# A nanobody against a bacterial nucleotidyltransferase domain, change by change

Our target was a bacterial nucleotidyltransferase domain-containing protein: MKPDSPTIAELVQRIVAVANPVRIILFGSAAREEMTPDSDLDVLVVVPEGQHRRRTAGKIYMNLIGFGTPVDVVVATEDDLQRYGDNFSLVYYPVLREGKEVYAAS

Our starting binder was a nanobody of 120 residues: EVQLVESGGGLVQAGGSLRLSCAASGFTISDYYMYWYRQAPGKEREWVAAISSDGRTNYADSVKGRFTISRDNSKNTVYLQMNSLKPEDTAVYYCNVLRYNSSGVLVAYWGQGTQVTVSS

Computed backbone of the complex, before any changes:
Amino acid sequence: MKPDSPTIAELVQRIVAVANPVRIILFGSAAREEMTPDSDLDVLVVVPEGQHRRRTAGKIYMNLIGFGTPVDVVVATEDDLQRYGDNFSLVYYPVLREGKEVYAAS
Amino acid sequence: EVQLVESGGGLVQAGGSLRLSCAASGFTISDYYMYWYRQAPGKEREWVAAISSDGRTNYADSVKGRFTISRDNSKNTVYLQMNSLKPEDTAVYYCNVLRYNSSGVLVAYWGQGTQVTVSS
């Protein structure tokens, strides 16, 4: 199943309301259109250099309280993606190859 | 034909207050998050505040306790009340809204901005 468009729009808007992302990328079952009712939403939130990854993730999780669908959030910088995007053992590899962009700052 | 028009900027002394308005047309704000950003000379545009469709608010650390975002859905308008202004608040202030582009990606649609200048 593919993710519900209003649900993705709410997710993106909640993330942007507390973070300064460059882009947001869905991955996992949502990006593959293989969701079940028990599926989590997996998102990579790409932020500018110098942002504190754990603090940013914390702000996002706090603003997802009551969202209604479980969300797994990974925060990374563009430098993280450049350094680690070709490492097939890390989360960035499948995200960059199979992920679906749902937000772009520009 | 989405348009966002900011107004209410001006010159103010440090410690003063201003209220900015963002009037929307071409869509109804009631279903949307609305955002304020600002851009100081020579700096990147930075996020300032957000308000959800149901009125939940979030603020950048640099403005918490001094700025208040609000919405009036009946006037299709979002406000930014700025109190205890400091010279470092000097910037062009923009509102925006996220909308889908032709590729199905959410992107920001921006107003033209309103200048705020805080003198010492």
């Amino acid at each position: 199943m593919k993710p519900d468009s209003p649900t993705i729009a709410e997710l993106v808007q909640r993330i942007v309301a507390v973070a300064n992302p460059v882009r947001i990328i869905l991955f996992g079952s949502a990006a593959r259109e293989e969701m079940t009712p028990d599926s989590d939403l997996d998102v990579l939130v790409v932020v500018p250099e110098g942002q504190h990854r754990r603090r940013t993730a914390g702000k996002i999780y706090m603003n997802l309280i009551g969202f209604g669908t479980p969300v797994d959030v990974v925060v990374a910088t563009e430098d993280d993606l450049q350094r680690y995007g070709d490492n097939f053992s890390l989360v960035y590899y499948p995200v960059l190859r199979e992920g679906k962009e749902v937000y772009a700052a520009s | 034909e989405v348009q966002l028009v900011e107004s209410g900027g001006g010159l103010v002394q440090a410690g003063g207050s201003l209220r900015l308005s963002c009037a929307a047309s071409g869509f109804t704000i009631s279903d949307y998050y609305m955002y304020w950003y600002r851009q100081a000379p020579g700096k990147e545009r930075e996020w300032v505040a957000a308000i959800s469709s149901d009125g939940r608010t979030n603020y950048a650390d640099s403005v918490k306790g001094r700025f208040t975002i609000s919405r009036d859905n009946s006037k299709n308008t979002v406000y930014l009340q700025m109190n205890s202004l400091k010279p470092e608040d000097t910037a062009v202030y923009y509102c925006n809204v996220l909308r889908y582009n032709s590729s199905g990606v959410l992107v920001a649609y921006w107003g033209q901005g309103t200048q705020v200048t805080v003198s010492s």

Let's begin with the site. On the target, it centred on a helix carrying Ala9, Glu10, Val12, Gln13, Arg14, Val16, Ala17 and Val18, together with a strand running from Glu101 to Ala104. The nanobody met the helix with its three binding loops, CDR1, CDR2 and CDR3, and a little of its framework. CDR3 also lay along the strand.

Every structure and binding effect I'll describe was computed, and none was measured. Residues are numbered sequentially along each chain, without an antibody numbering scheme. Each candidate was made from the best design up to that point, which I'll call the baseline, and compared with it.

## The helix face and the neighbouring strand

The first candidate carried A50K, in CDR2. Next to the baseline, it was predicted to bind far worse. The binder's small Ala50 had rested against target Ala17, whereas the lysine only grazed target Glu10. The nanobody shifted, and its Tyr33 lost a hydrogen bond to Glu10. I would infer that a long, charged side chain could not fit where a methyl group had been.

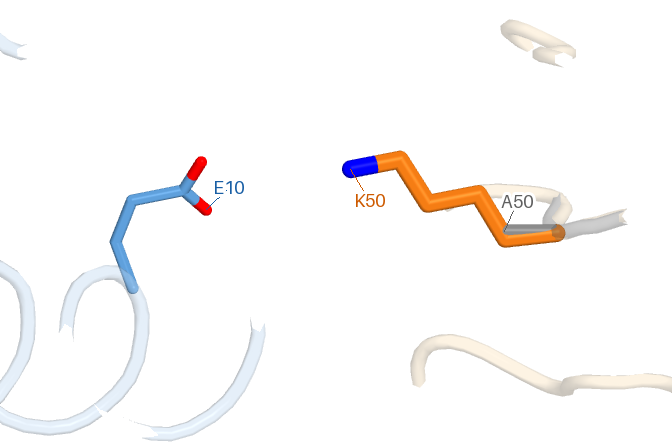
A50K near target Glu10, with the old binder laid onto the new pose, the old side chain in gray, the new one in orange and the target in blue. The close-ups each come from a single predicted structure, whose polar contacts are dashed; some don't hold up in repeat predictions, and the text doesn't count them.

With L98F, in CDR3, predicted affinity fell steeply. The binder's Leu98 had nestled against Gln13, Val16 and Tyr103 of the target, bridging helix and strand. The candidate could not be placed reliably on the target. Phenylalanine is hydrophobic too, so the trouble may have been its larger, flatter shape.

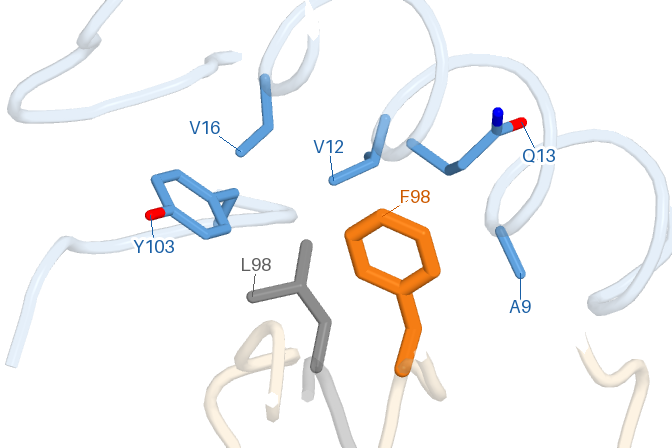
L98F among target Ala9, Val12, Gln13, Val16 and Tyr103.

Further along CDR3 came L106F: a much poorer binder, by prediction. The binder's Leu106 had touched target Ala9 and Val12 with its side chain, while its backbone hydrogen-bonded to that of target Val102 and Ala104. No dependable complex emerged with phenylalanine. Perhaps a ring could not sit against the helix without disturbing that backbone pairing.

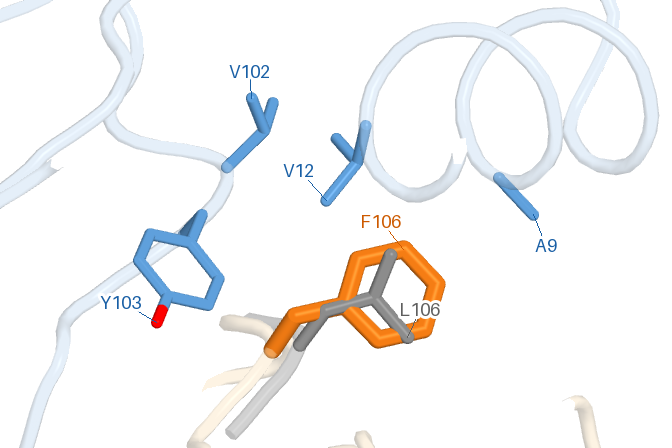
L106F with target Ala9, Val12, Val102 and Tyr103.

The next candidate combined Y32T, Y33R and Y100T, and modelled binding deteriorated sharply. In the baseline, Tyr32 had only brushed target Gln13, but Tyr33 had lain across target Glu10, Gln13, Arg14 and Ala17, and Tyr100 had hydrogen-bonded to target Ser5. The candidate had no trustworthy placement. An arginine beside target Arg14 might have been repelled, though we cannot blame any single change.

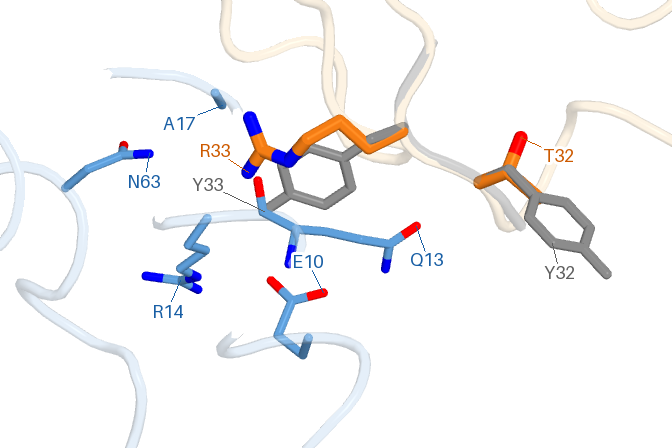
Y33R and Y32T laid onto the earlier design's pose, with target Glu10, Gln13, Arg14, Ala17 and Asn63.

Changed by Y33E alone, the nanobody was expected to bind less strongly. The tyrosine had covered part of the helix and hydrogen-bonded to target Glu10, while the glutamate kept no lasting contact. The pose moved, drawing the binder's Tyr35 off target Val16 and Ala17. Losing the ring probably mattered, and a negative charge near Glu10 may have added to the cost.

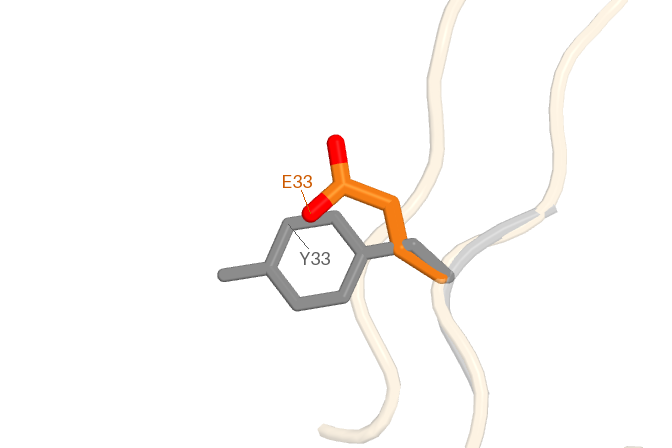
Y33E, with the old binder laid onto the new pose.

Together, Y35E, A50P and L106W were predicted to strongly disfavor complex formation. The binder's Tyr35 had hydrogen-bonded to the backbone of target Gln13 and leaned on Val16 and Ala17. Its Ala50 had also met Ala17, and its Leu106 had met target Ala9 and Val12. With a charge, a proline and a bulky ring introduced at these largely nonpolar spots, no convincing arrangement appeared. Any of them could have been responsible.

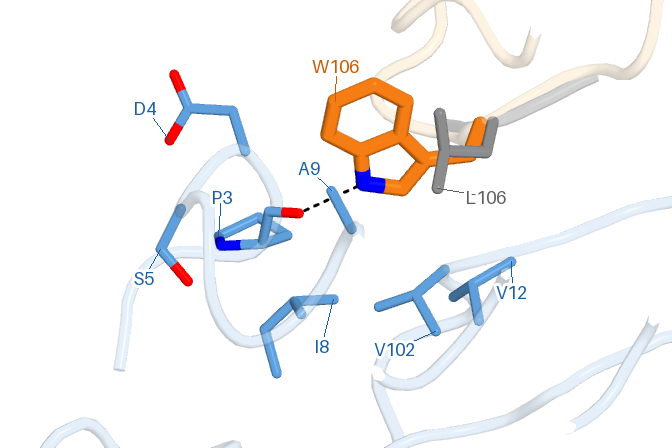
L106W with target residues including Ser5, Ile8, Ala9, Val12 and Val102.

Then came L98I, V107F and A108F, all in CDR3. Compared with the baseline, still our starting design, this candidate bound far worse in the computation. The binder's Leu98 had spanned helix and strand, while Val107 and Ala108 had only skimmed target Ala104. The new complex was too uncertain to interpret. Altered branching at position 98 or crowding by the rings could each account for the loss.

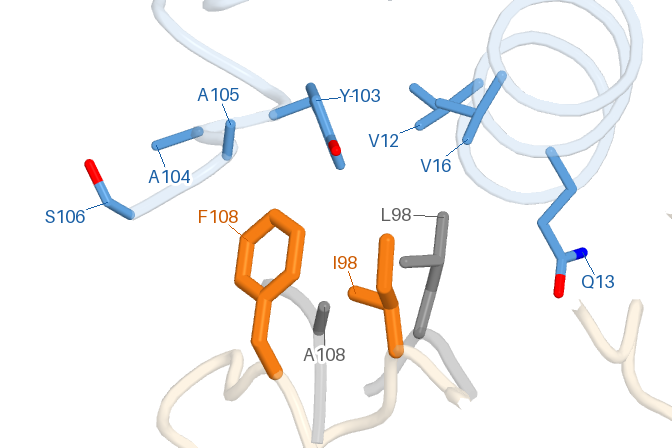
L98I and A108F laid onto the earlier design's pose, with target residues including Gln13, Val16, Tyr103 and Ala104.

## Around the target's Ala104 and Glu10

For A108G, predicted affinity rose relative to the baseline. The binder's alanine had made only glancing contact with target Ala104, and the glycine did the same, so the contacts did not explain the gain. This candidate became the baseline, and Gly108 was carried forward.

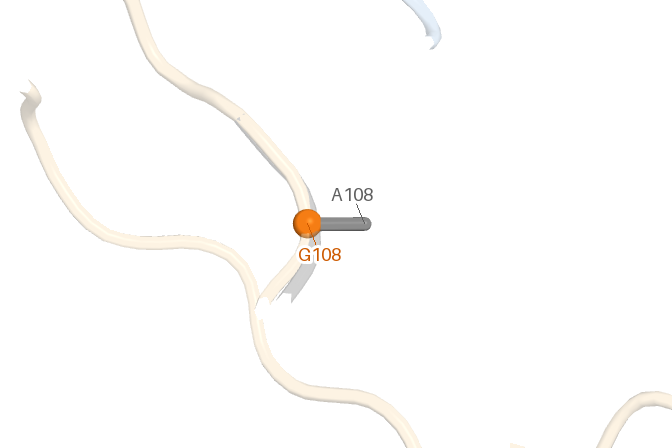
A close view of A108G in the binder.

Next, R56W, V107W and G108F: a far weaker binder, as modelled. The binder's Arg56 had formed a salt bridge with target Glu10, while sitting near the like charge of Arg14. Trp56 instead touched target Ala17 and Asn63. Trp107 reached target Ser106, and Phe108 met target Val16 and Tyr103.

Meanwhile, the binder's Asn58 lost target Val18, its Val105 lost target Val102, and its Tyr100 still touched target Ser5 but gave up a hydrogen bond to it. The new aromatic contacts apparently did not repay what they displaced.

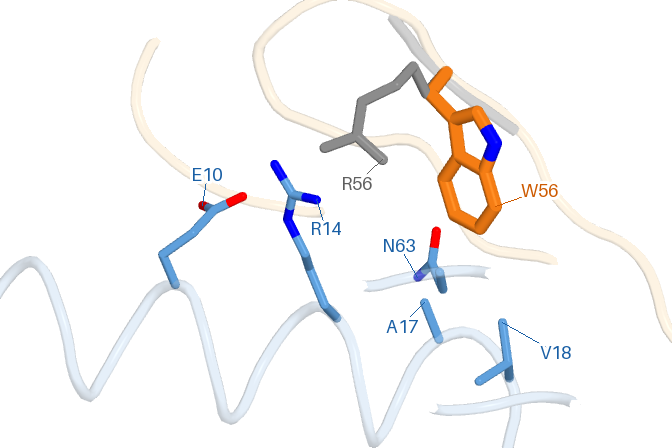
R56W with target Glu10, Arg14, Ala17, Val18 and Asn63.

With Y33G, R56D and L106Y, computed binding deteriorated badly against the baseline. These changes removed the binder's ring from the helix, reversed the charge that had paired with target Glu10, and enlarged the side chain facing target Ala9 and Val12. No credible binding geometry remained. Each change was a plausible cause, and their effects could not be separated.

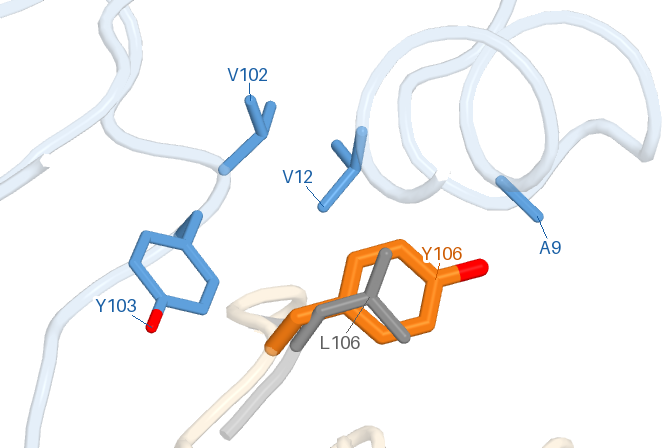
L106Y beside target Ala9, Val12, Val102 and Tyr103.

## The binder's tyrosines at the helix and the nearby loop

Given only Y33H, the nanobody was predicted to bind much less strongly. Histidine is aromatic and can form hydrogen bonds, yet this candidate found no settled position. Its shorter side chain may have been unable to reach target Glu10 while also covering Gln13, Arg14 and Ala17, as tyrosine had.

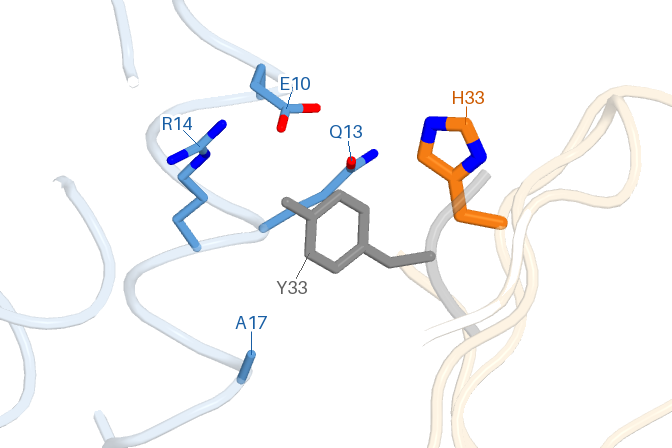
Y33H with target Glu10, Gln13, Arg14 and Ala17.

Y33S, the prediction said, heavily disfavored the complex. Serine kept a hydroxyl group but held none of the tyrosine's contacts. The nanobody slid, so that its Tyr35 left target Val16 and Ala17 and lost the hydrogen bond to Gln13, while its Tyr37 moved onto Val16. A hydroxyl seemed of little use without the ring that carried it out to the helix.

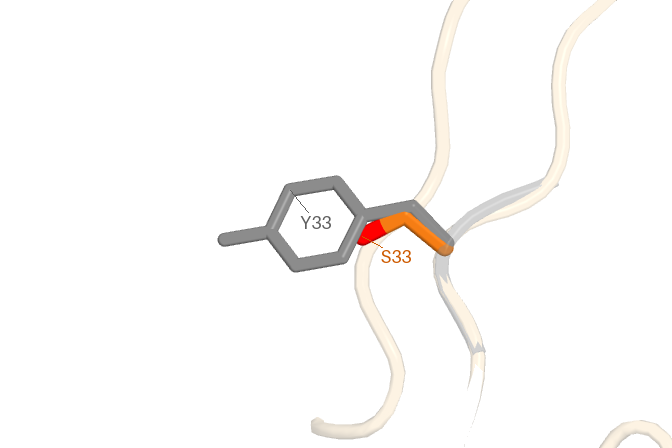
Y33S, with the old binder superimposed on the new pose.

Set beside the baseline, the Y33L candidate was also computed to bind far worse. Leucine offered hydrophobic bulk, but no flat face and no hydrogen bond for target Glu10, and its placement stayed uncertain. Taken together, the changes at this position suggested that tyrosine's length, ring and hydroxyl worked as a unit.

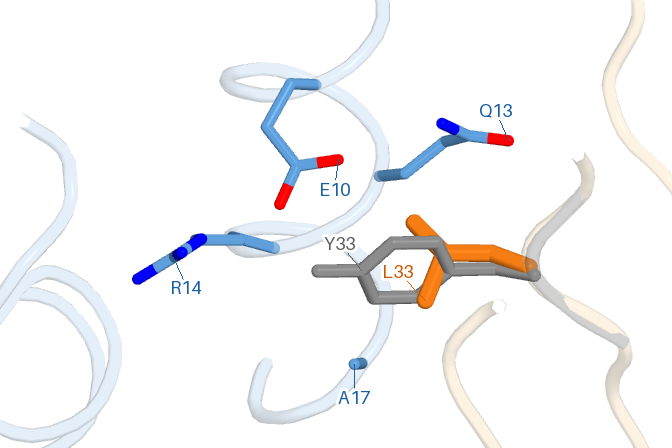
Y33L laid onto the earlier design's pose, with target Glu10, Gln13, Arg14 and Ala17.

For Y100L, over in CDR3, expected affinity dropped a long way. The binder's Tyr100 had hydrogen-bonded to Ser5, in the target loop leading into the helix. With leucine, there was no reliable complex to inspect. Its side chain cannot make that bond, although the lost reach or the ring's role in shaping CDR3 could also have mattered.

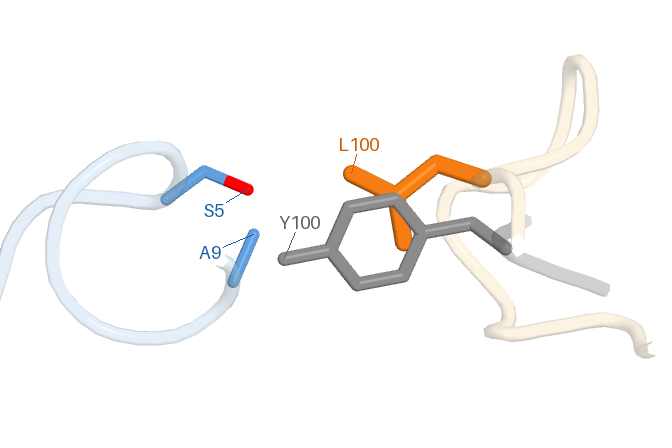
Y100L laid onto the earlier design's pose, near target Ser5 and Ala9.

## CDR2 and the margins of the interface

Now S52Y, in CDR2: a much worse binder, according to the prediction. The binder's Ser52 had made no persistent contact with the target, yet tyrosine there left the complex without a well-defined arrangement. Lost contacts could not explain that. The large ring may have crowded the target helix or neighbouring binder residues.

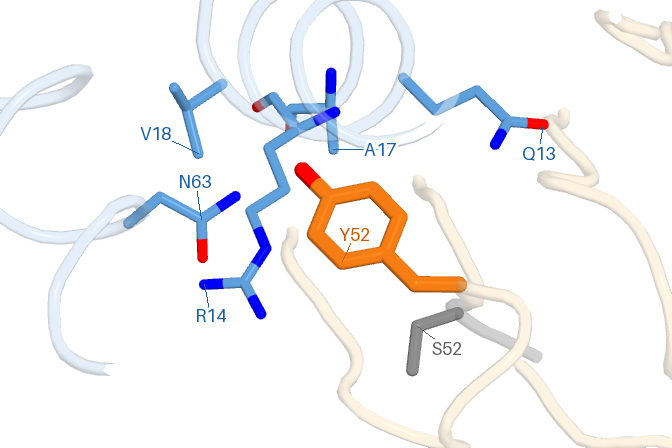
S52Y laid onto the earlier design's pose, with target Gln13, Arg14, Ala17, Val18 and Asn63.

With T57P, in the same loop, predicted binding improved over the baseline. Neither threonine nor proline stayed in touch with the target, so the contacts offered no explanation. Proline restricts the backbone and might have steadied CDR2, but that is conjecture. The baseline now carried both Pro57 and Gly108.

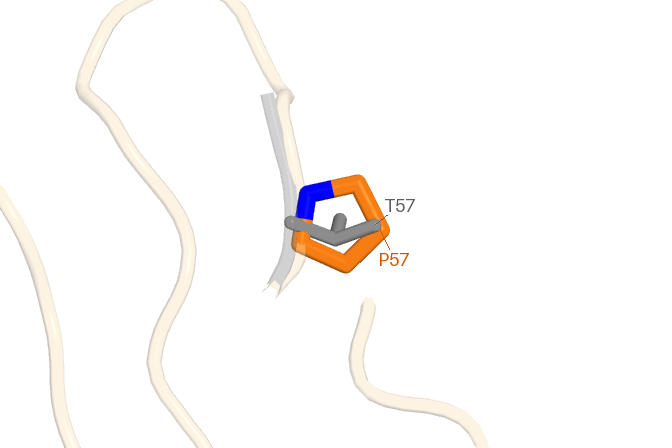
A close view of T57P in the binder.

Changed by I29V, S52A and G108P, that baseline was expected to bind more strongly. Binder positions 29 and 52 had no stable target contact before or after. Where Gly108 had merely grazed target Ala104, Pro108 rested against target Ala105, and the binder's Val107 settled onto Ala104. Its Tyr100 traded the hydrogen bond with target Ser5 for one to the backbone of Asp4, and its Leu106 lost a contact it had acquired with target Tyr103.

A closer fit at the strand's end may have helped, but no candidate isolated these changes. All three were kept.

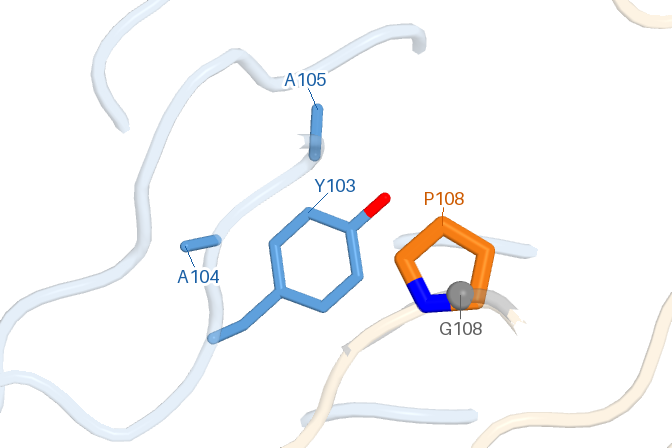
G108P with target Tyr103, Ala104 and Ala105.

## The interface as a whole

That candidate was the best overall. It carried I29V, S52A, T57P and A108P relative to the start, and was predicted to bind far better, with a confidently modelled interface.

Here is its sequence: EVQLVESGGGLVQAGGSLRLSCAASGFTVSDYYMYWYRQAPGKEREWVAAIASDGRPNYADSVKGRFTISRDNSKNTVYLQMNSLKPEDTAVYYCNVLRYNSSGVLVPYWGQGTQVTVSS

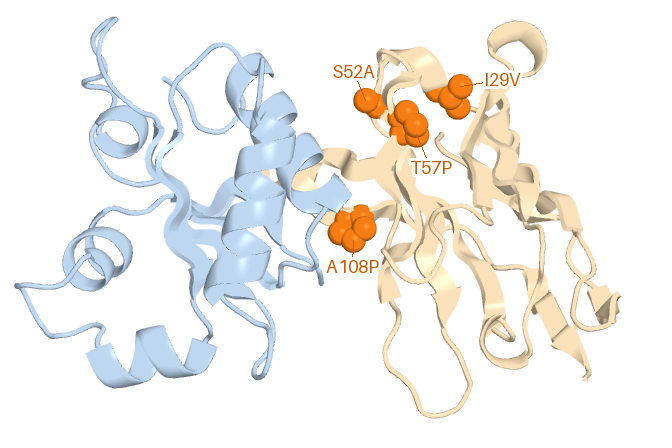
The whole final complex, with the target in pale blue, the binder in pale orange and side chains that differ from the start as orange spheres.

So what did this target want? Along its helix, the predictions favored tyrosine at binder position 33, covering the surface and bonding to target Glu10. The binder's Tyr35, Trp47 and small Ala50 surrounded target Ala17, although Tyr35 was never changed alone and Trp47 was never changed at all. In the final model, the binder's Asp61 paired with target Arg55 and its Asn58 bonded to target Asn63, while its Arg56 no longer bridged to Glu10, so that salt bridge appeared dispensable.

In CDR3, the predictions favored leucines at 98 and 106, the latter also pairing its backbone with the target strand, and tyrosine at 100 to reach the loop before the helix. At the margins, they favored compact residues: proline at 57, glycine over alanine at 108, and then proline at 108 in company with Val29 and Ala52.

They argued against replacing Tyr33 or Tyr100, putting a long, charged side chain at 50, or introducing aromatic bulk at 52, 98 or 106. The predicted gains came from keeping the central side chains and making modest changes around them.